# Nanobody variants against a putative pterin-4-alpha-carbinolamine dehydratase

The target was a putative bacterial pterin-4-alpha-carbinolamine dehydratase.

Target sequence: MEKLRKEEAQDLIKRLKNWKLQDEQISAQWQFTDFTEAMVFINKVAILAERHGHHPEIFNVYNRVRLTLTTHDAGGLTQKDFDLAMAIDELLS

Starting nanobody sequence: EVQLVESGGGLVQPGGSLRLSCAASGFSLTSFVTYWVRQAPGKGLEWVSEISPFRGSTKYADSVEGRFTISRDNAKNTLYLQMNSLRPEDTAVYYCAKEDFDRTDGKLESLSRGQGTLVTVSS

Backbone model:
Amino acid sequence: MEKLRKEEAQDLIKRLKNWKLQDEQISAQWQFTDFTEAMVFINKVAILAERHGHHPEIFNVYNRVRLTLTTHDAGGLTQKDFDLAMAIDELLS
Amino acid sequence: EVQLVESGGGLVQPGGSLRLSCAASGFSLTSFVTYWVRQAPGKGLEWVSEISPFRGSTKYADSVEGRFTISRDNAKNTLYLQMNSLRPEDTAVYYCAKEDFDRTDGKLESLSRGQGTLVTVSS
């Protein structure tokens, strides 16, 4: 999987709702009602990550979650990052 | 930048109904708990209702449960409050509000909210 050009990443980010592109990463934040709801979301993300063969950095404190995606082997963003982000957005729609 | 714009307030008689809207931008309603809060004349902020981002589960203050319904349209990124069986004590400025990711103090005053929309319930 090849690293995306800056213009390609900028076009792909427009298809996402609450993801921010910065410094070769995309990230998004959520705040849920409680810890249980956050953990249900995280586990659904884990299932998607295993299916995609691509995994986010997951930050969680109580009801707050931040996901960060990048492709370390490519040194930046690849289509895998955006494919997983889109699948995660579909969980929420 | 986060923006919340409330609308739909007005003068209504007791027992009447009103539907409030809140247009949200700068964040997705599917990512954060969002709230309706209100401020009666000369009073502090009161939590009214909330809706969760993930499953859309809802909670209501005891004073409004059974009369008010919070909902959202994810495609329009718009939050709603359907208010039925309105009473004079429901008179207030109504705000939609959003939790900030880094907020830790638990105070209603620190929530991101709009300018509000006035609801007056009077004969």
């Amino acid at each position: 999987m090849e690293k995306l050009r800056k213009e390609e990443a900028q076009d792909l980010i427009k298809r996402l709702k609450n993801w921010k592109l910065q410094d070769e990463q995309i990230s998004a934040q959520w705040q849920f009602t409680d810890f249980t709801e956050a953990m249900v979301f995280i586990n659904k993300v884990a299932i998607l990550a295993e299916r995609h063969g691509h995994h986010p950095e997951i930050f969680n404190v109580y009801n707050r979650v931040r996901l960060t995606l990048t492709t370390h082997d490519a040194g930046g963003l690849t289509q895998k990052d955006f494919d997983l982000a889109m699948a995660i957005d579909e969980l929420l729609s | 930048e986060v923006q919340l714009v409330e609308s739909g307030g007005g003068l209504v008689q007791p027992g009447g109904s009103l539907r409030l809207s809140c247009a949200a931008s700068g964040f997705s309603l599917t990512s954060f708990v969002t709230y309706w809060v209100r401020q009666a004349p000369g009073k502090g902020l009161e939590w009214v209702s909330e809706i969760s981002p993930f499953r859309g589960s809802t909670k209501y203050a005891d004073s409004v449960e059974g009369r008010f319904t919070i909902s959202r349209d994810n495609a329009k990124n718009t939050l709603y409050l359907q208010m039925n069986s309105l009473r004079p004590e429901d008179t207030a400025v109504y705000y939609c509000a959003k939790e900030d990711f880094d907020r830790t103090d638990g105070k209603l005053e620190s929530l991101s909210r709009g300018q509000g929309t006035l609801v007056t319930v009077s004969s």

All structures and outcomes here were computed predictions, not measurements.

## 1. S28Q/S57N

The binder's Ser28, in CDR1, grazed target Asn18, and its Ser57, in CDR2, grazed target Thr33 and Glu37. With S28Q/S57N, the complex was predicted to be about as stable as before, so the starting design remained the baseline. Gln28 rested against target Lys17, while Asn57 held no lasting contact. These peripheral changes probably mattered little.

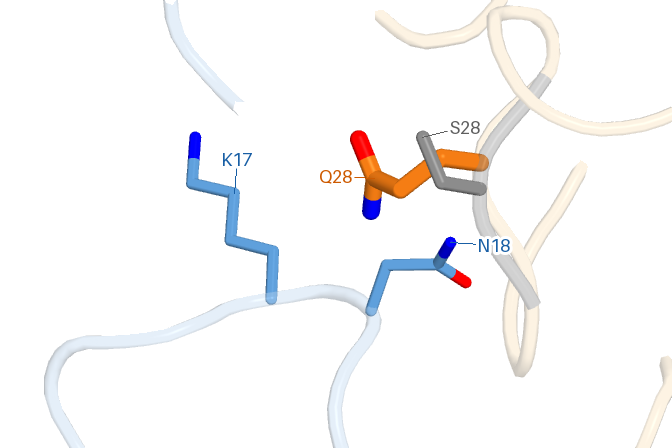
S28Q with target Lys17 and Asn18, showing the old side chain in gray, the new one in orange and target residues in blue. These views use one predicted model apiece and draw its polar contacts as dashes; the text follows the consensus of the predictions, so the two can differ.

## 2. F27Y

Binder Phe27, in CDR1, only brushed target Asn18. F27Y likely left complex formation unaffected and was not kept. Tyr27 made the same faint contact, suggesting that its added hydroxyl found no useful partner.

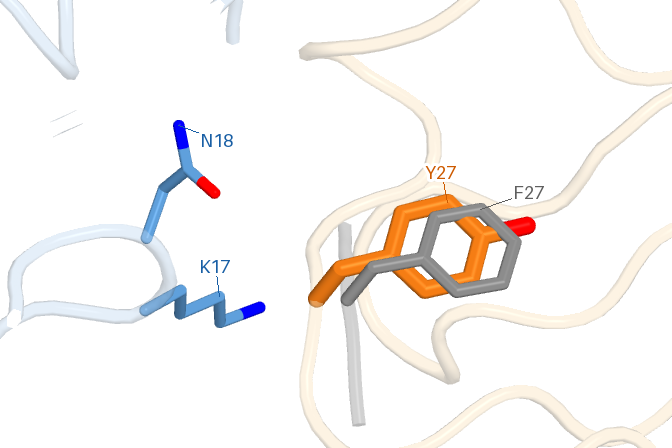
F27Y beside target Lys17 and Asn18.

## 3. E99L

Binder Glu99, in CDR3, lay against target Gln31 and formed a salt bridge with target Arg64. E99L was evaluated for its effect on binding, and the prediction was neutral, leaving the baseline unchanged. Leu99 kept the packing but lost the salt bridge. That charge pair may have added little, since pairing charges also strips them of water.

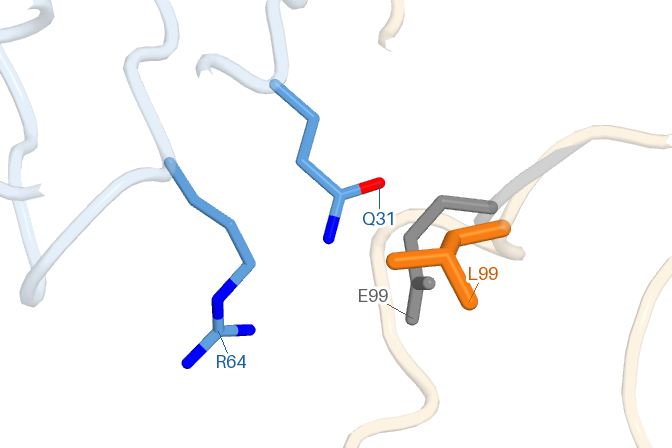
E99L beside target Gln31 and Arg64.

## 4. S31V/F101S

Binder Ser31, in CDR1, hydrogen-bonded to target Asn18 and Trp30, and its backbone paired with that of target Gln31. Binder Phe101, in CDR3, lay across target strand residues Gln29, Phe59, Arg64, Val65 and Arg66. The S31V/F101S variant was predicted to bind far worse and was dropped.

No reliable binding arrangement emerged. Valine lacks serine's hydroxyl, and serine cannot cover the surface that a phenyl ring does, so either loss could have been responsible.

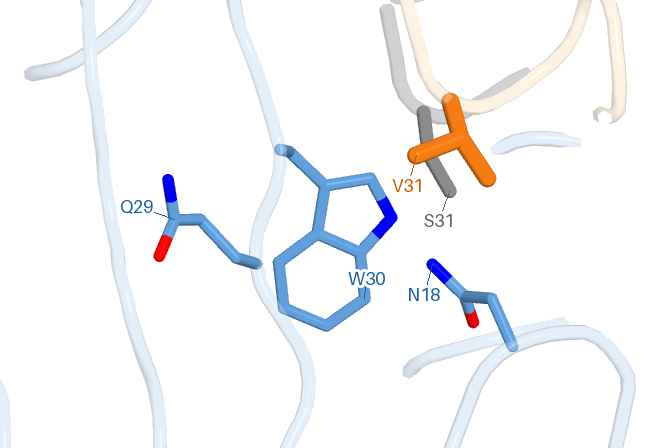
S31V with target Asn18, Gln29 and Trp30.

## 5. S31Q/F101T/D102Q

This trial changed the binder's hydrogen-bonding Ser31 and strand-covering Phe101, along with Asp102, which skimmed target Arg64. Relative to the baseline, S31Q/F101T/D102Q made a poorer predicted binder and was set aside. Its placement on the target was uncertain. Glutamine may have been too long for position 31, or threonine too small to replace the ring.

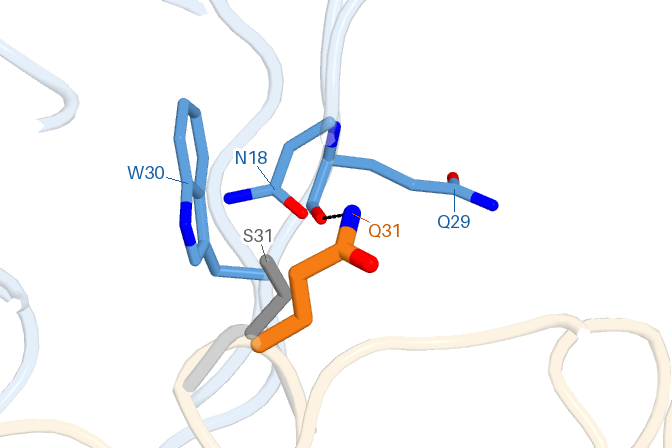
S31Q with target Asn18, Gln29 and Trp30.

## 6. S28G/F32Y/F101L

In the binder, Ser28 grazed target Asn18, Phe32 in CDR1 pressed against target Gln29 and Gln31, and Phe101 covered the strands. Introducing S28G/F32Y/F101L sharply lowered predicted affinity, and the baseline stood. The new contacts could not be trusted. Leucine keeps hydrophobicity but loses the flat aromatic face, though a more flexible loop at Gly28 or the hydroxyl of Tyr32 could also have hurt.

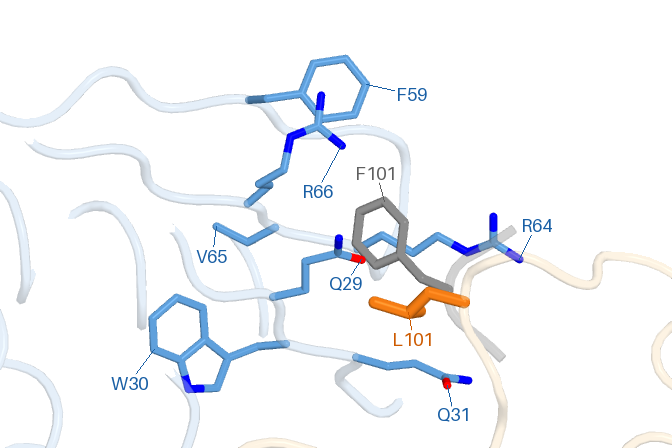
F101L among target Gln29, Trp30, Gln31, Phe59, Arg64, Val65 and Arg66.

## 7. P53G/F101D

Binder Pro53, in CDR2, rested on target Phe32, while binder Phe101 lay on the strands. With P53G/F101D, the complex was expected to be much less stable, and neither substitution was kept. The variant had no dependable position on the target. Aspartate probably could not replace the ring's packing despite the nearby target arginines, and glycine may have loosened CDR2.

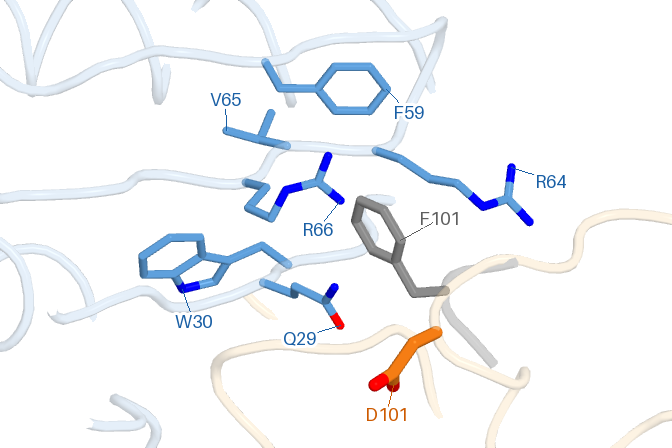
F101D, laid onto the baseline's pose, with target Gln29, Trp30, Phe59, Arg64, Val65 and Arg66.

## 8. F54R/F101W

Binder Phe54, in CDR2, nestled against target Phe32 and the target's helical residues Glu37, Val40, Lys44 and Leu92. Binder Phe101 occupied the strand patch. F54R/F101W likely disfavored complex formation strongly and was rejected. No clear arrangement was found. Arginine brought charge to a largely nonpolar patch and tryptophan may have been too bulky, but their effects could not be separated.

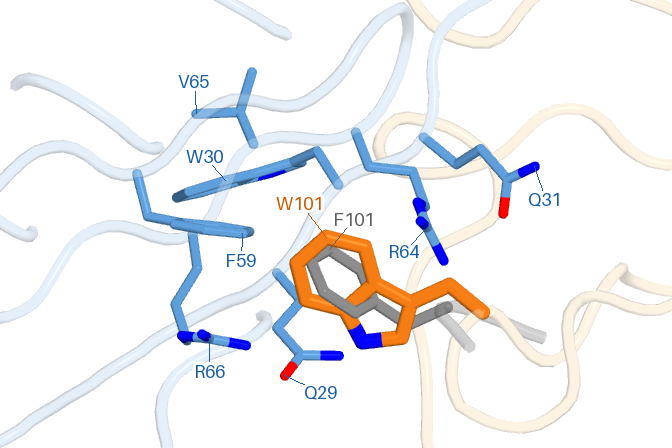
F101W among target Gln29, Trp30, Gln31, Phe59, Arg64, Val65 and Arg66.

## 9. F27N/K59S/D102F

The binder's Phe27, Lys59 (in CDR2) and Asp102 made only glancing contact with target Asn18, Thr33 and Arg64, respectively. F27N/K59S/D102F was evaluated for binding, and the computed call was unfavorable, so the baseline stayed. The variant could not be placed reliably, and such faint contacts did not explain the result. Phe27 often supports CDR1 from within, so the loop's shape may have suffered.

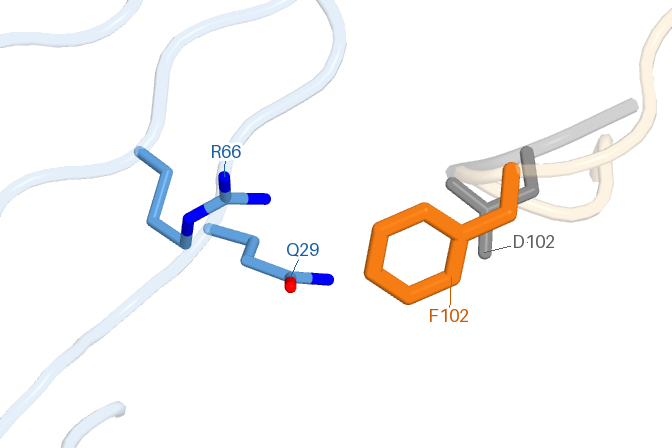
D102F beside target Gln29 and Arg66.

## 10. S28Y/S31N

Binder Ser28 scarcely reached target Asn18, whereas binder Ser31 hydrogen-bonded to it and to target Trp30. The S28Y/S31N variant was predicted to bind better and became the baseline.

Tyr28 lay against target Lys17 and Asn18 and hydrogen-bonded to the Lys17 backbone. Asn31 packed against target Asn18 and Trp30, kept the backbone pairing with Gln31, and added a hydrogen bond to the backbone of Gln29. Elsewhere, binder Val33 gained contact with target Thr33, and binder Ser57 hydrogen-bonded to target Glu37. Both longer side chains plausibly helped by reaching the target's backbone, but neither was tested alone.

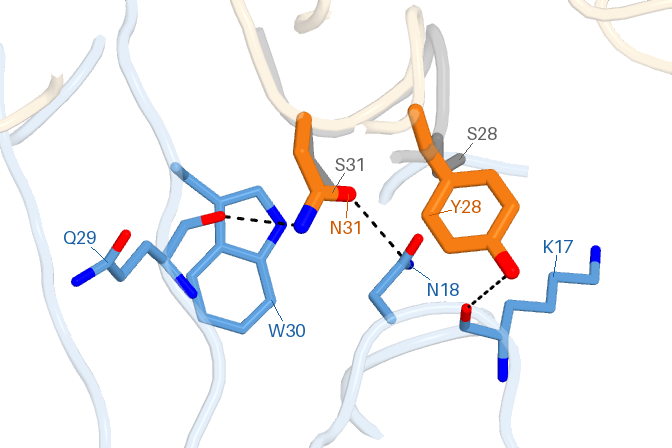
S31N and S28Y with target Lys17, Asn18, Gln29 and Trp30.

## 11. N31S/D100A

Binder Asn31 engaged target Asn18 and the strand from Gln29 to Gln31, while binder Asp100, in CDR3, brushed target Gln31. Relative to the baseline, N31S/D100A gave a poorer binder in the prediction and was discarded.

Ser31 hydrogen-bonded to target Asn18 but lacked the bond to the Gln29 backbone, and Ala100 had no persistent contact. This pointed to a preference for asparagine at position 31, although losing Asp100 may have contributed.

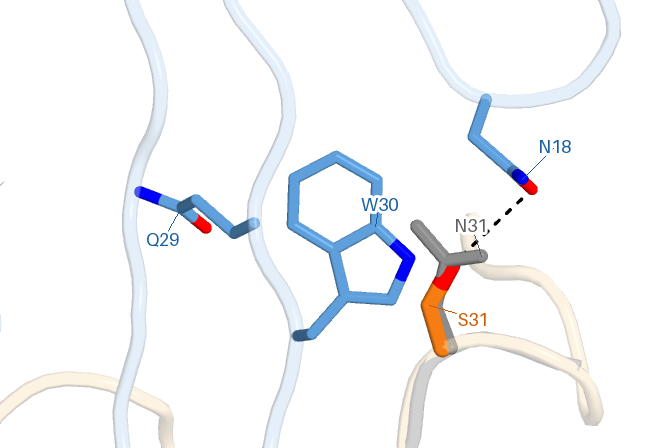
N31S with target Asn18, Gln29 and Trp30.

## 12. F32T/R103S

Binder Phe32 covered target Gln29 and Gln31, and binder Arg103, in CDR3, lightly touched target Arg64. Introducing F32T/R103S lowered predicted affinity, so the baseline was retained. Thr32 only grazed target Gln31, while Ser103 still skimmed target Arg64. Lost aromatic packing over the two glutamines seemed the likelier cause, though it was not isolated.

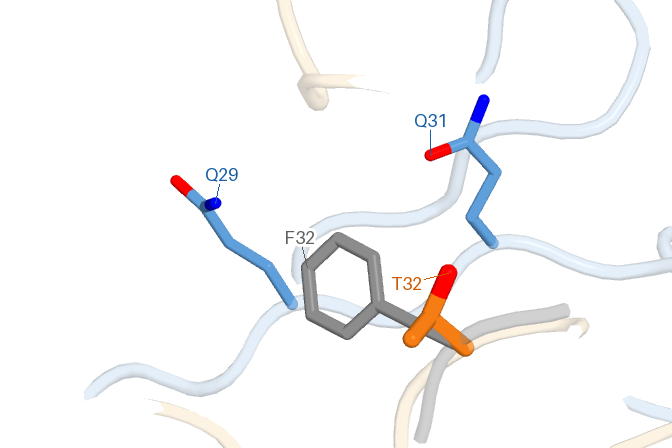
F32T beside target Gln29 and Gln31.

## 13. F32S/S52Y/F54Y

Binder Phe32 lay on the same two glutamines. In the binder's CDR2, Ser52 hydrogen-bonded to target Glu37, and Phe54 contacted target Phe32, Lys44 and Leu92. With F32S/S52Y/F54Y, the complex was predicted to be far less stable, and the variant was dropped.

The modelled arrangement was too uncertain to interpret. Possible causes included the lost ring at binder position 32, crowding at 52, and a poorly accommodated hydroxyl at 54.

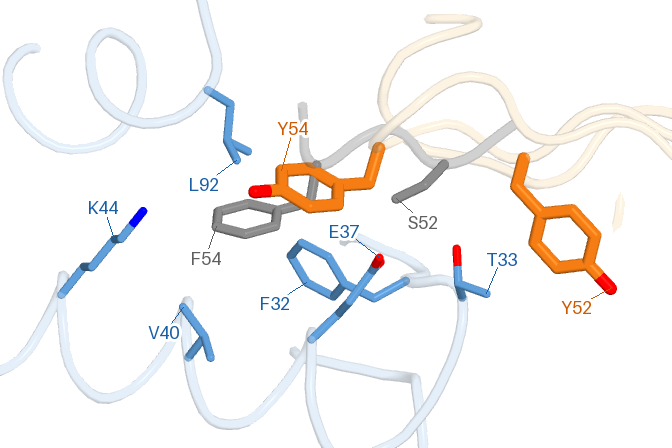
F54Y and S52Y with target Phe32, Thr33, Glu37, Val40, Lys44 and Leu92.

## 14. Y28S/S52G/K59N

In the binder, Tyr28 engaged target Lys17 and Asn18, Ser52 hydrogen-bonded to target Glu37, and Lys59 brushed target Asp34. Y28S/S52G/K59N likely favored complex formation by a large margin, and it became the baseline.

The new residues' own contacts did not explain this: Ser28 grazed target Asn18, Gly52 grazed target Thr33, and Asn59 had no regular partner. Nearby, however, binder Pro53 gained packing against target Gln31, binder Arg55 formed a salt bridge with target Glu37, and binder Ser57 moved its hydrogen bond from Glu37 to Thr33. Glycine may have let CDR2 settle more favorably, but the gain belonged to the three substitutions together.

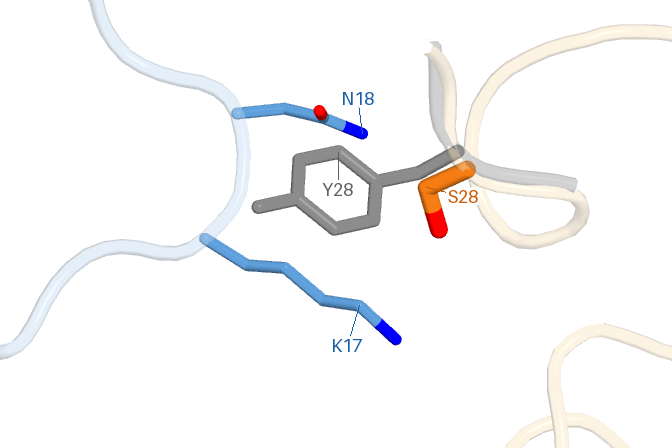
Y28S beside target Lys17 and Asn18.

## 15. S28T/T30V/E50D

In the binder's CDR1, Ser28 brushed target Asn18, and Thr30 lightly touched target Asn18, Trp30 and Leu92. Binder Glu50, in CDR2, leaned on target Thr33. S28T/T30V/E50D was evaluated for binding, and the prediction was strongly unfavorable, so the baseline held.

No trustworthy placement resulted. Valine removes threonine's hydroxyl and aspartate shortens glutamate's reach, and either might have disturbed the seating of its loop.

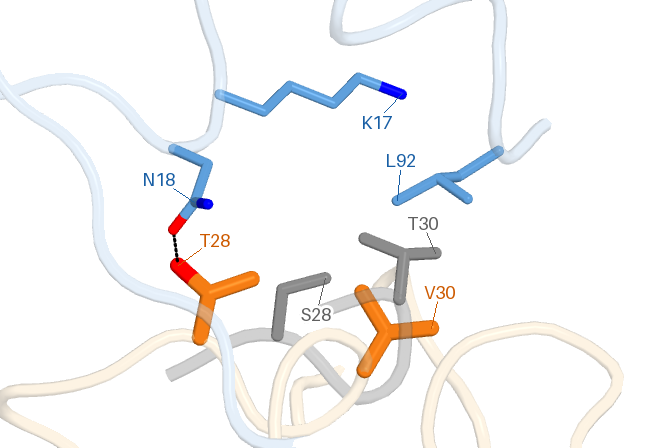
S28T and T30V with target Lys17, Asn18 and Leu92.

## 16. E50N/E99Q/F101V

In the binder, Glu50 rested on target Thr33, Glu99 hydrogen-bonded to target Gln31, and Phe101 spanned the strand patch. The E50N/E99Q/F101V variant was computed to bind worse and was not kept.

Val101 preserved a backbone hydrogen bond to target Arg64 but none of the ring's packing. Asn50 only skimmed target Thr33, as Gln99 did target Gln31 and Asn63. Binder Phe32 lost its packing against target Gln29, while binder Ser57 came to rest on target Glu37. Valine was probably too short for the strand patch, though the other weakened contacts may have shared the cost.

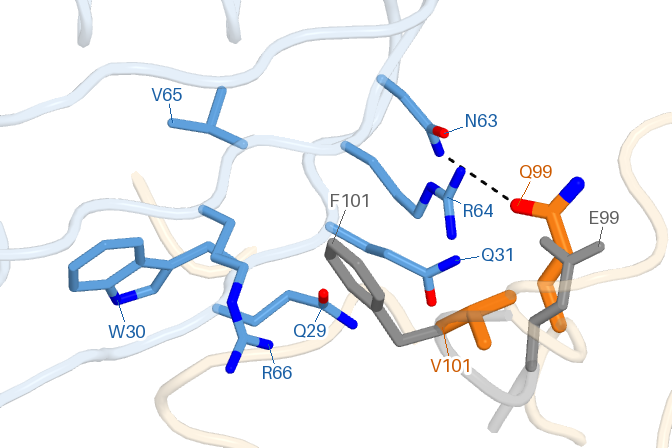
F101V and E99Q with target Gln29, Trp30, Gln31, Asn63, Arg64, Val65 and Arg66.

## 17. S28Q/N31T/F101N

In the binder, Ser28 grazed target Asn18, Asn31 hydrogen-bonded to target Asn18 and the Gln29 backbone, and Phe101 covered the strands. Introducing S28Q/N31T/F101N greatly lowered expected affinity, leaving the baseline in place.

The new contacts were uncertain. Gln28 had been tolerated in trial 1, so the likelier causes were the branched threonine at 31 and the small polar residue at 101.

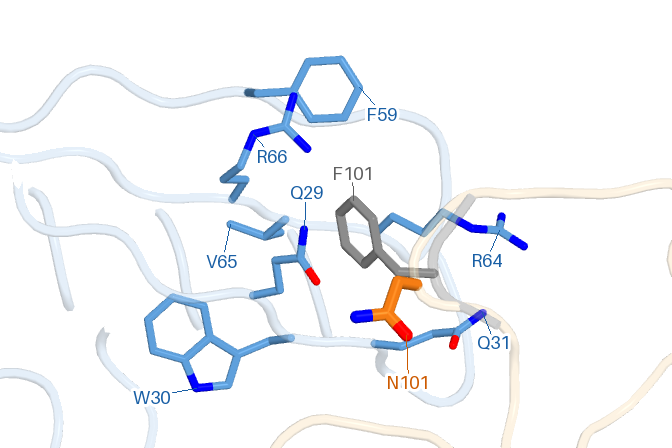
F101N, laid onto the baseline's pose, with target Gln29, Trp30, Gln31, Phe59, Arg64, Val65 and Arg66.

## 18. R55P

Binder Arg55, in CDR2, formed a salt bridge with target Glu37 and lay against target Val40. Relative to the baseline, R55P made a better predicted binder and was carried forward.

Pro55 itself only brushed target Leu92. However, binder Phe54 gained packing against target Glu37, binder Ser57 regained its hydrogen bond to that residue, and binder Asn31 added one to target Trp30. Proline restricts the backbone and may have held CDR2 in a shape worth more than the salt bridge.

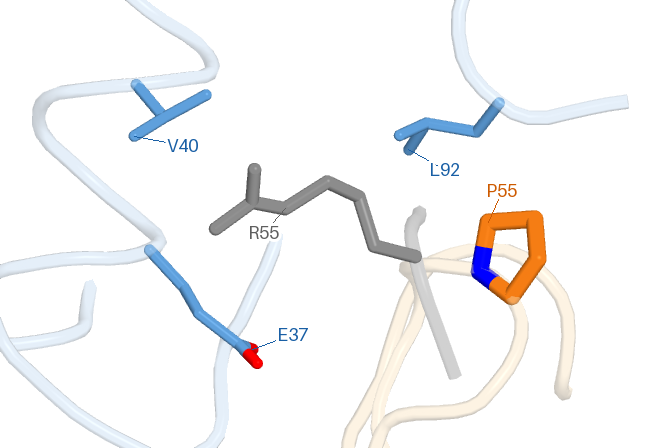
R55P with target Glu37, Val40 and Leu92.

## The resulting design and the target's preferences

The trial 18 variant ranked best overall, with a confidently modelled interface and far better predicted binding than the start. It carried S31N/S52G/R55P/K59N.

Final sequence: EVQLVESGGGLVQPGGSLRLSCAASGFSLTNFVTYWVRQAPGKGLEWVSEIGPFPGSTNYADSVEGRFTISRDNAKNTLYLQMNSLRPEDTAVYYCAKEDFDRTDGKLESLSRGQGTLVTVSS

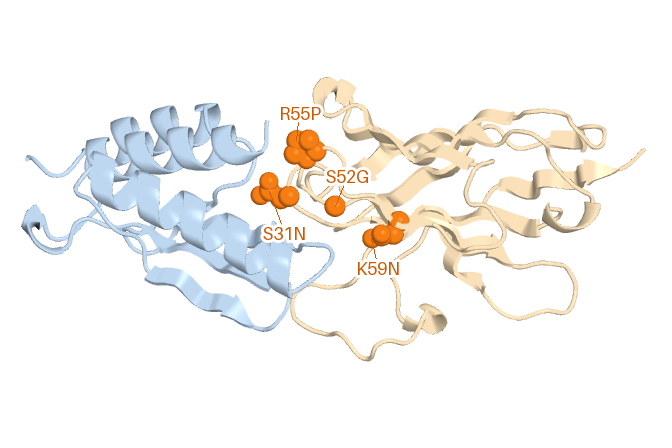
The final complex, with the target pale blue, the binder pale orange and side chains that differ from the start as orange spheres.

The predictions favored a CDR1 lying along the target's strand, with the backbones of binder Asn31 and Val33 paired to target Gln31. The short amide at binder position 31 suited target Asn18, Trp30 and the Gln29 backbone. Beside it, binder Thr30 hydrogen-bonded to target Asn18, and binder Phe32 covered target Gln29 and Gln31.

They also favored two more phenyl rings on the binder: Phe101 on the strands, and Phe54 against target Phe32 and the helices. Every variant replacing either ranked lower, although each carried other substitutions. Around Phe54, the preferred CDR2 combined Gly52, Pro53 and Pro55, apparently for shape, with Ser57 bonded to target Glu37.

Salt bridges from binder positions 55 and 99 appeared dispensable, as did a large side chain at 28. The predictions argued against combinations that replaced the rings at binder positions 32, 54 or 101, put a branched or longer side chain at 31, or added bulk at 52.